User: The target is a bacterial methyltransferase domain-containing protein, with this sequence: MSDKPIGAGKSSFELIDFPALLAELPMADDTCLLDLACGAGAYSLALAERLGKEAEIFAYDLWAEGIERLNREIEARQIKQIQAGLADVTQSIPLEDGCVDVCLMATVLHDFVAIKAEQGVLGELARVVKPGGTLAVVEFKVLDGPPGPPREVRISAETVAKLVCSHGFRLAGMKELGPYNYLSLFQRNK

The starting design is a 90-residue minibinder: DDFFDYDDFDEYFDLIEELVEAFIALDIGDDEDFDRFFEALEEAEEEFLEFIREAEEDGDELEEEELEEFLDELYDIMEAVLEELREELR

Structure prediction before any mutation:
Amino acid sequence: MSDKPIGAGKSSFELIDFPALLAELPMADDTCLLDLACGAGAYSLALAERLGKEAEIFAYDLWAEGIERLNREIEARQIKQIQAGLADVTQSIPLEDGCVDVCLMATVLHDFVAIKAEQGVLGELARVVKPGGTLAVVEFKVLDGPPGPPREVRISAETVAKLVCSHGFRLAGMKELGPYNYLSLFQRNK
Amino acid sequence: DDFFDYDDFDEYFDLIEELVEAFIALDIGDDEDFDRFFEALEEAEEEFLEFIREAEEDGDELEEEELEEFLDELYDIMEAVLEELREELR
Repeated sequence: MSDKPIGAGKSSFELIDFPALLAELPMADDTCLLDLACGAGAYSLALAERLGKEAEIFAYDLWAEGIERLNREIEARQIKQIQAGLADVTQSIPLEDGCVDVCLMATVLHDFVAIKAEQGVLGELARVVKPGGTLAVVEFKVLDGPPGPPREVRISAETVAKLVCSHGFRLAGMKELGPYNYLSLFQRNK
Repeated sequence: DDFFDYDDFDEYFDLIEELVEAFIALDIGDDEDFDRFFEALEEAEEEFLEFIREAEEDGDELEEEELEEFLDELYDIMEAVLEELREELR
């Protein structure tokens, strides 16, 4: 029986200003989106309701129960845009080079940093995100919780920018996403 | 307990957001200039986190004037870095 990751079953989706996030994502009718470390897929489900029918959402997580819940919702709602699967994205992302238009990392980068997996994950993101494509990182403001993880494991927008930009991305924006979170946007170098 | 609340952090973040927008507008492609800006941002963050920690240790409520003076100083430091980068592009 695998241990649950710390914070499994909790989602930042209920904490963030989702309309503000949606407004910042550069999406078209046929956008290919990656929901990296998606948990039970709250972001993927919400995005599928707003995206066109030609859009594709790939949702990967190592949490088997979360993926099972997401797949049940996909089937129950007959959602055609989402492809959900188990993957250890710290090892590899099961996607081809340069196939992703927009990648979302919703409150997971701090977990990768805590286990020293961020370099590998960011390297894989540089591979799968198209040149000129977008990486959107949502994280917690560096203050004491609750909600969210303890302050000592939170990462600042400055730190996120330095980490991401060391992997062939450039900073394209920073915005608040409600009272607890921020969004940093990056564009993959060409 | 935490003397800084999310409203105080939001003032800091608003400043950083404005400075980052100004940096993005320079359209810098040089890795060295990027590193200079983000090293300065990291230093600003370290000073801000130190400012929070000192307020928490003193046990005093943070006054609005103290936060404003601190943020004004950070702005001046970061704006000087931005101006240096602007001059190099000319």

Where do they meet?

Model: All structures and binding effects here are computed, and none is measured in a laboratory. The site spans the target's loop from Lys141 to Gly145, the helix carrying Glu158, Lys162 and Cys165, and the strand stretch from Arg170 to Glu176. The binder faces it with its first two helices. Residues numbered above 140 belong to the target, and those up to 90 to the binder.

User: What does D2Y/I16L/D72S do?

Model: Predicted binding is improved, and this variant becomes the incumbent. In helix 1, Ile16 only grazes Glu158 and Met174, whereas Leu16 rests against Met174. Neither position 2 nor 72 touches the target steadily. Elsewhere, Phe4 gains Leu143, Phe13 gains Ala157, Phe9 loses Val142, and Glu17 trades its Lys175 salt bridge for a hydrogen bond to the Glu176 backbone. Leucine may fit the methionine better, but the three replacements cannot be separated.

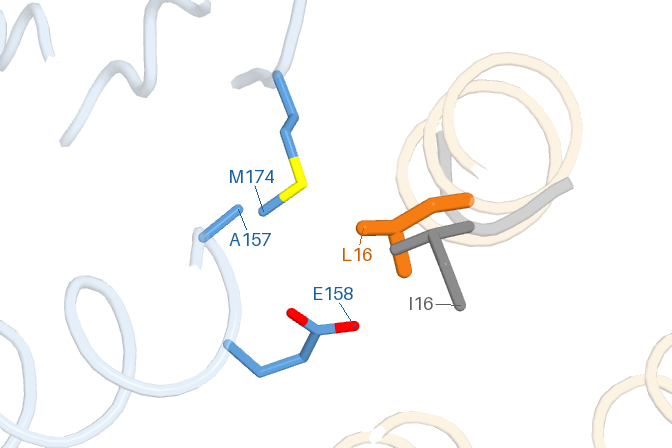
I16L beside Ala157, Glu158 and Met174, with the old side chain gray, the new one orange and target residues blue. In every panel, a dashed line is a polar contact in that particular model; only those that persist from model to model count as bonds in the text.

User: And Y6I/F13M, both in helix 1?

Model: The pair is predicted to be damaging. Tyr6 lies against Lys141, Leu143, Pro179 and Tyr180, and hydrogen-bonds to Arg154 and the Asp144 backbone. Isoleucine keeps only Leu143. Met13 retains Met174, Glu176 and Tyr182 but gives up phenylalanine's contacts with Ala157 and Lys175. Losing either ring could be responsible.

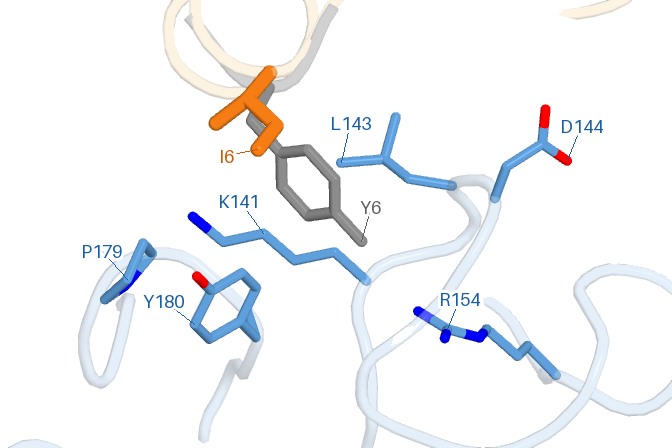
Y6I near Lys141, Leu143, Asp144, Arg154 and Tyr180.

User: How does E42A in helix 2 fare?

Model: Predicted affinity falls. Glu42 lies along Lys162 and forms a salt bridge with it, while the short, uncharged alanine merely brushes Glu158. The missing charge pair is a likely cause, though Tyr6 also loses Lys141 and Arg154.

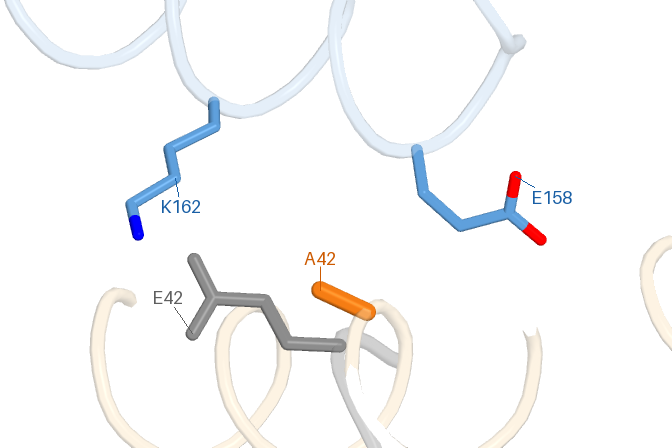
E42A with Glu158 and Lys162.

User: What about adding a hydroxyl with F13Y?

Model: This variant ranks lower. Tyr13 reaches Lys141 and hydrogen-bonds to the Val142 backbone, but leaves Ala157, Lys175 and Tyr182. Tyr6 again loses Lys141 and Arg154. The hydroxyl may pull the ring from its seat, at a cost that new salt bridges from Glu17 to Lys175 and Asp27 to Arg170 do not repay.

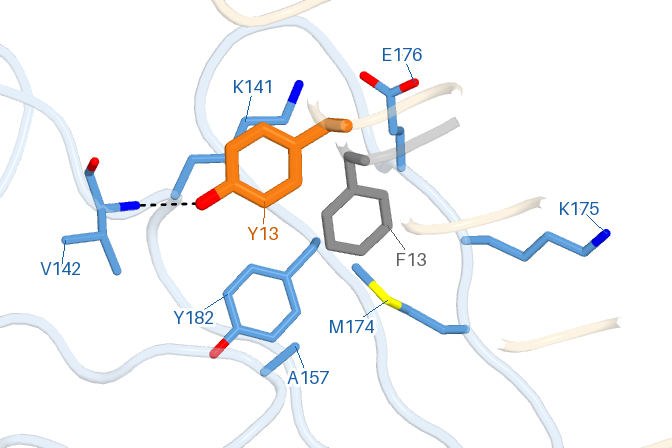
F13Y among Lys141, Val142, Ala157, Met174 and Tyr182.

User: What happens with Y6W/D14G/E45P?

Model: Predicted binding is sharply reduced, and the binder has no reliable placement, so new contacts are unknown. Tryptophan lacks the Tyr6 hydroxyl, glycine replaces an aspartate near Glu176, and proline removes the hydrogen bond from Glu45 to Ser156. Glycine and proline also tend to destabilize helices, so several causes are plausible.

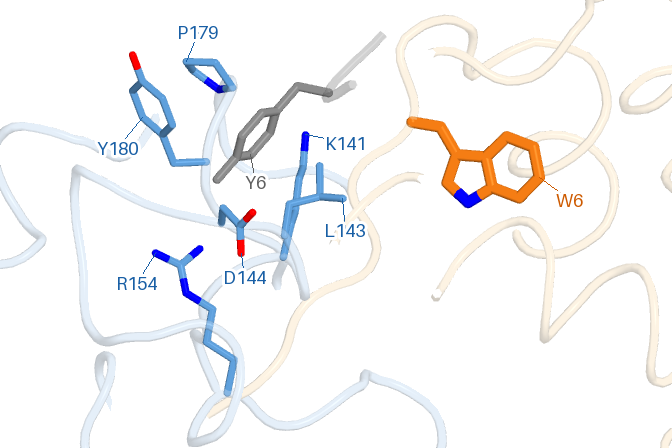
Y6W laid onto the incumbent's pose, near Leu143, Asp144, Arg154 and Tyr180.

User: And V20M, further along helix 1?

Model: It is computed to be unfavorable. Val20 sits against Leu171 and Met174. Methionine keeps Met174 but leaves Leu171 for Ala157 and Glu158, while Tyr6 loses Lys141 and Arg154. The longer chain may nudge the whole helix.

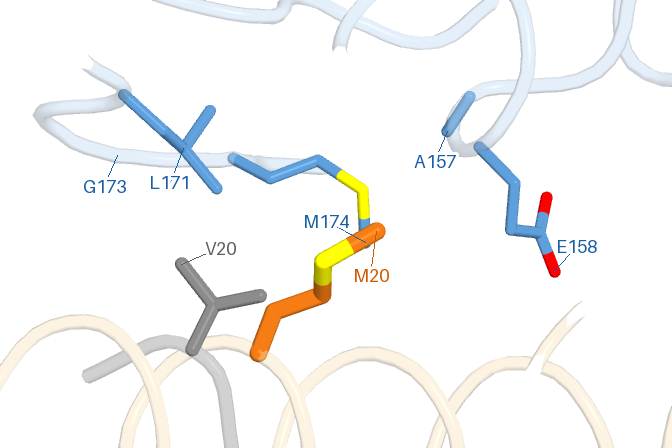
V20M with Ala157, Glu158, Leu171 and Met174.

User: What does E45S do in helix 2?

Model: Predicted affinity drops. Glu45 hydrogen-bonds to Ser156 but lies against the like-charged Glu158. Serine removes that repulsion and hydrogen-bonds to Glu158 instead, which looks helpful locally. However, Tyr6 loses Lys141 and its hydrogen bonds to Asp144 and Arg154, and that distant change may matter more.

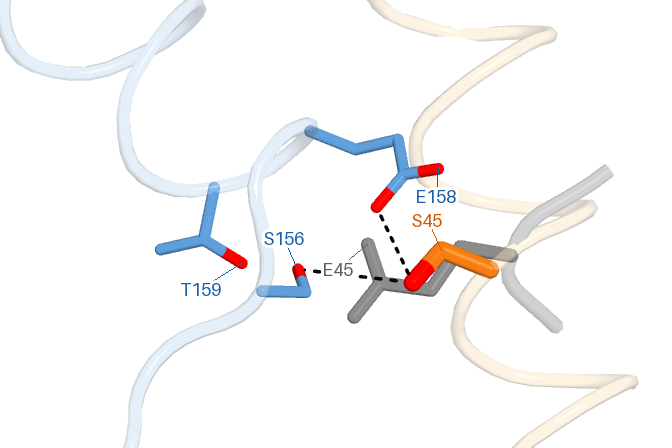
E45S beside Ser156, Glu158 and Thr159.

User: How about E17P?

Model: It is predicted to be severely damaging, with no dependable docking. Glu17 touches Met174 and Lys175 and hydrogen-bonds to the Glu176 backbone. Proline cannot make that side-chain bond and probably distorts helix 1 in the middle of the interface.

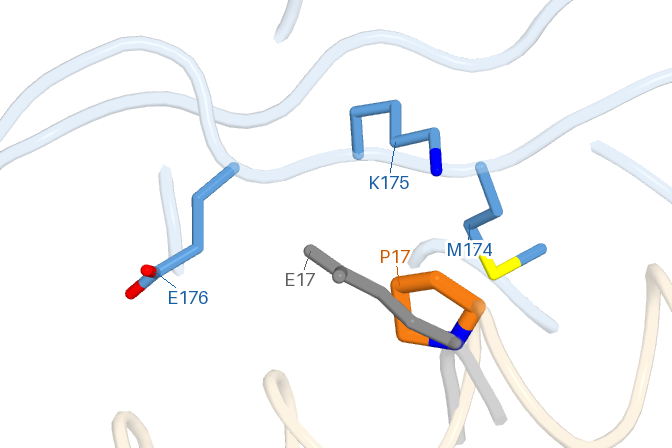
E17P laid onto the incumbent's pose, by Met174, Lys175 and Glu176.

User: And Y6M?

Model: The variant ranks below the incumbent. Methionine keeps Pro179 and Tyr180 but loses Lys141, Leu143 and the tyrosine's hydrogen bonds. The salt bridge from Glu56 to Arg151 also disappears. This single replacement suggests that hydrophobicity alone is not enough at position 6.

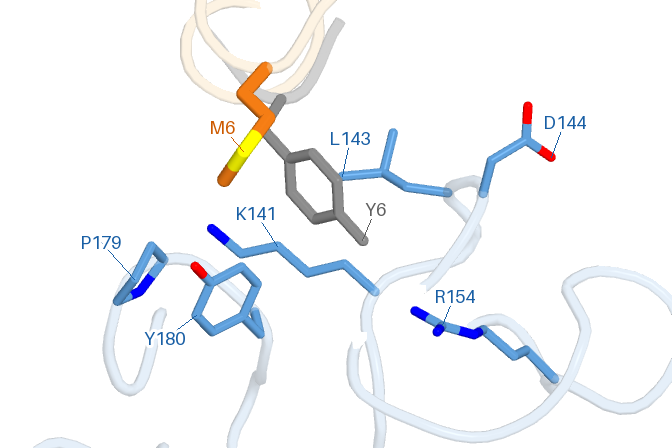
Y6M near Leu143, Asp144, Arg154, Pro179 and Tyr180.

User: What comes of E42D/E45Q?

Model: Predicted affinity falls steeply, and the binder's position becomes uncertain. Aspartate keeps the charge of Glu42 but may be too short for Lys162, while glutamine neutralizes position 45 beside Glu158. The known contacts do not explain so large an effect from such conservative replacements.

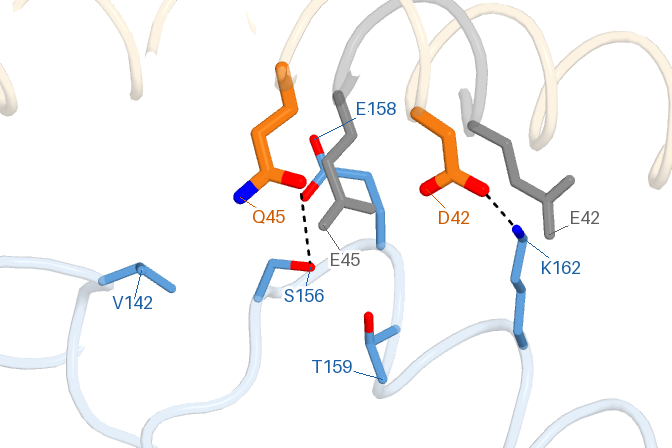
E45Q and E42D with Ser156, Glu158 and Lys162.

User: And E17W/V20T?

Model: Together they are computed to be highly unfavorable, leaving no trustworthy complex. Tryptophan puts a bulky ring where Glu17 bonds to the target's backbone, and threonine brings a hydroxyl to the nonpolar Leu171 and Met174. Either could be at fault.

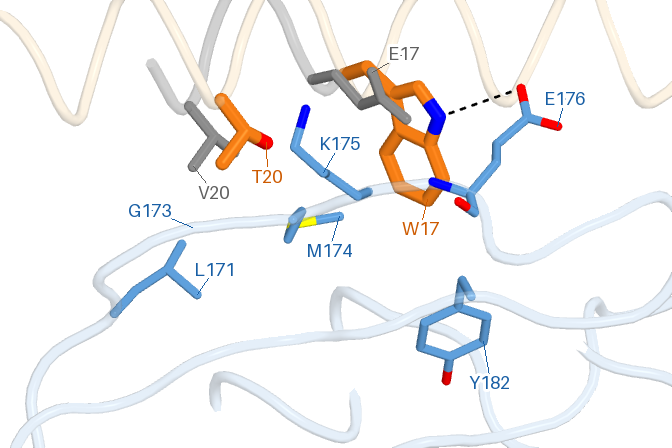
E17W and V20T near Leu171, Met174, Lys175 and Glu176.

User: What does F38L do in helix 2?

Model: Predicted binding is greatly improved, making this the new incumbent. Phe38 contacts Ala161, whereas Leu38 nestles against Cys165, and Asp31 gains a salt bridge to Arg170. The smaller, still hydrophobic side chain may let this end of helix 2 settle better on the target.

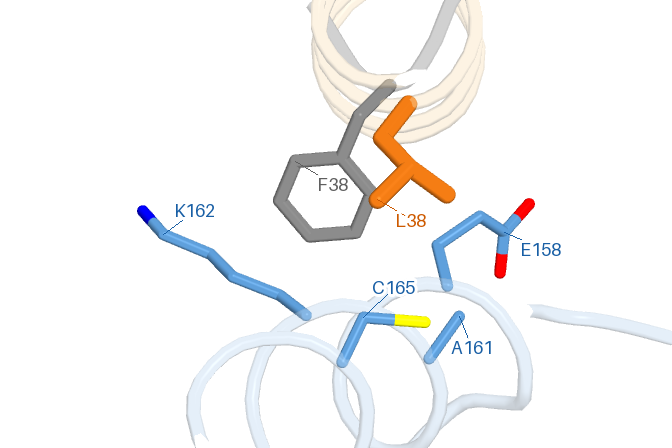
F38L with Glu158, Ala161, Lys162 and Cys165.

User: How does E45L fare?

Model: It ranks far lower, and no convincing binding arrangement emerges. Leucine removes the repulsion with Glu158 but cannot hydrogen-bond to Ser156. A bulky nonpolar group may be poorly suited to these polar neighbors.

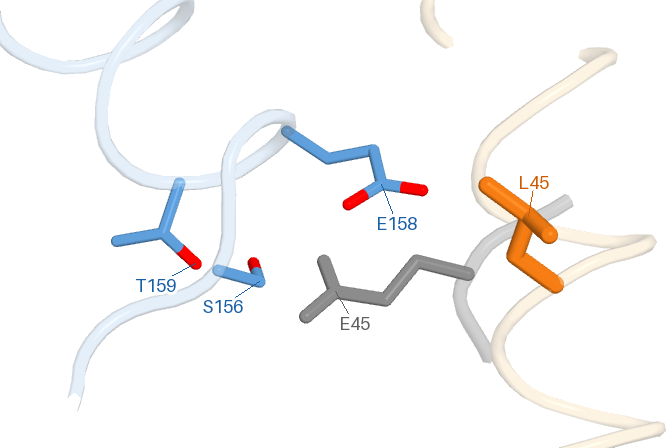
E45L laid onto the incumbent's pose, beside Ser156, Glu158 and Thr159.

User: What about F9W/F13H/I28Y?

Model: Predicted binding is heavily reduced, with no settled placement. Tryptophan enlarges the ring that meets Lys141 and Leu143, and histidine makes the one by Met174 and Tyr182 smaller and more polar. Loop residue Ile28 bonds to Arg170 through its backbone, which tyrosine could in principle also do. The blame cannot be apportioned.

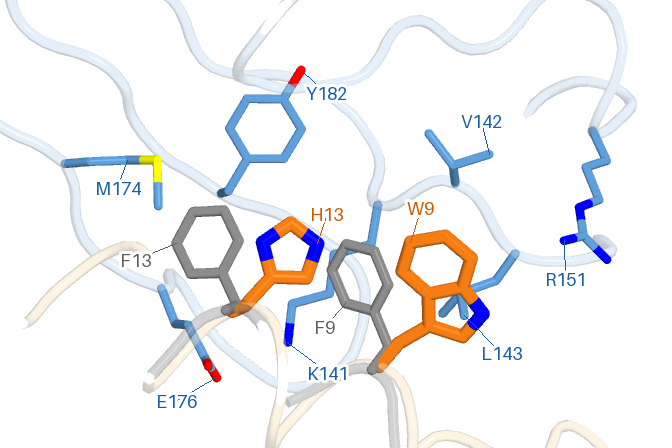
F13H and F9W among Lys141, Leu143, Met174 and Tyr182.

User: And D7R in helix 1?

Model: The replacement is predicted to be damaging. Neither side chain touches the target steadily, so the contacts offer no explanation.

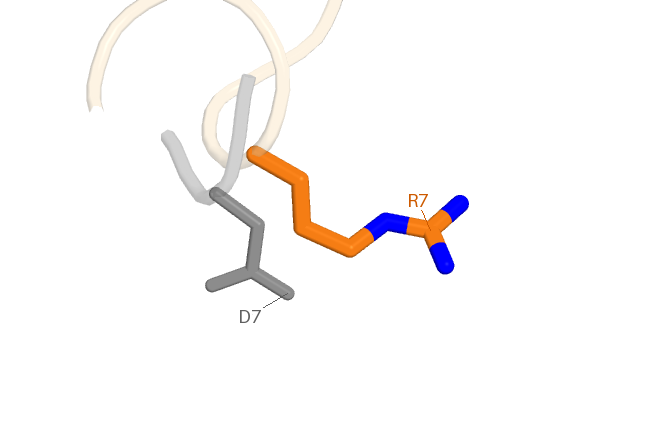
D7R, with no target residue close enough to be drawn.

User: What happens with F13D/E17L/D31N?

Model: Predicted affinity plunges, and the binder cannot be placed with confidence. Aspartate swaps the Phe13 ring for a negative charge near Glu176, leucine cannot make Glu17's hydrogen bond, and asparagine lacks the charge that pairs Asp31 with Arg170. All may contribute.

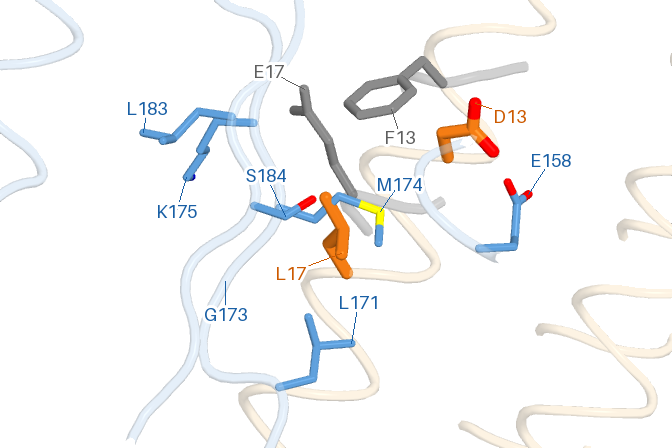
F13D and E17L laid onto the incumbent's pose, near Glu158, Met174 and Lys175.

User: And E45G/I52V, both in helix 2?

Model: The pair is predicted to be advantageous and becomes the incumbent. Gly45 gives up the Ser156 hydrogen bond and hardly meets Glu158, which Tyr12 and Leu41 now lie against. Ile52 skims Arg151, Val52 skims both it and Leu143, and Leu49 gains Val142. Smaller side chains may let the helix approach more closely. Relief of repulsion alone seems insufficient, since serine and leucine at 45 also remove the charge, and neither replacement in this pair is tested separately.

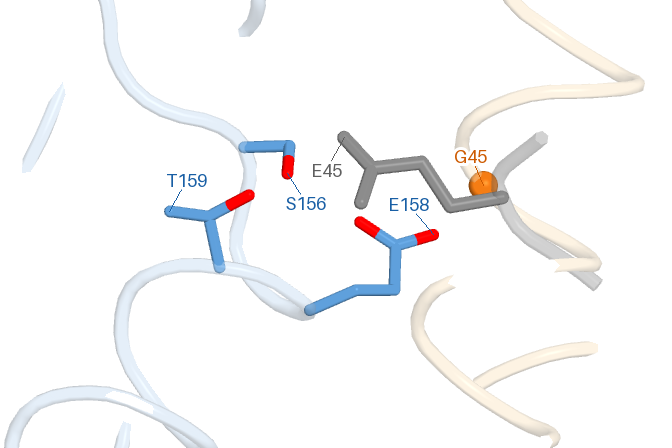
E45G beside Ser156, Glu158 and Thr159.

User: What does F34V do?

Model: It is computed to be strongly unfavorable, and the modelled docking becomes unreliable. Phe34, early in helix 2, covers Arg170 and Leu171. Valine is probably too short to fill that space.

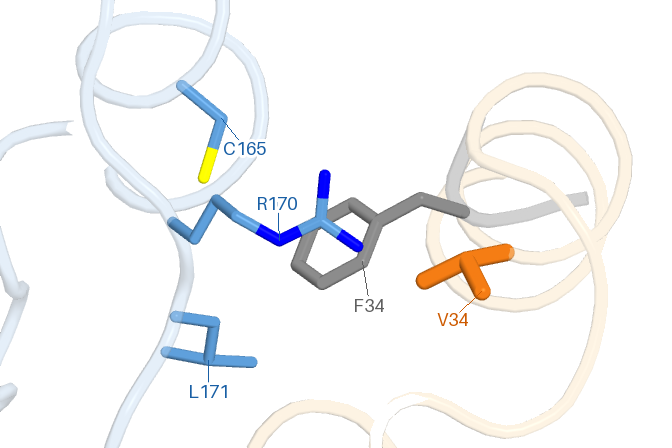
F34V laid onto the incumbent's pose, near Cys165, Arg170 and Leu171.

User: Which design is best overall?

Model: The one carrying D2Y/I16L/F38L/E45G/I52V/D72S, which ranks far above the start in predicted binding and has a confidently modelled interface: DYFFDYDDFDEYFDLLEELVEAFIALDIGDDEDFDRFLEALEEAGEEFLEFVREAEEDGDELEEEELEEFLSELYDIMEAVLEELREELR

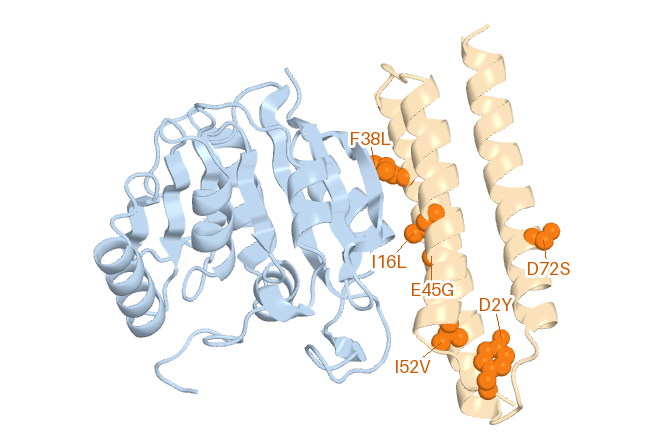
The whole final complex, with the target pale blue, the binder pale orange and side chains that differ from the start as orange spheres.

User: What does this target want from a binder?

Model: On helix 1, the predictions favor tyrosine at 6, combining a ring against Leu143 and Tyr180 with hydrogen bonds to Asp144 and Arg154. They favor phenylalanine at 13 and compact valine at 20 around Met174, with glutamate at 17 reaching the Glu176 backbone. On helix 2, they favor a large ring at 34 over Arg170 and Leu171, leucine at 38 against Cys165, and glutamate at 42 for Lys162. Leu16, Gly45 and Val52 are supported only in combination with other replacements.

The predictions argue against proline within helix 1, polar groups at 13, a longer chain at 20, a small residue at 34 and leucine at 45. A new hydrogen bond or the removal of a like charge is no assurance of better predicted binding, particularly when Tyr6 loses contacts along the way.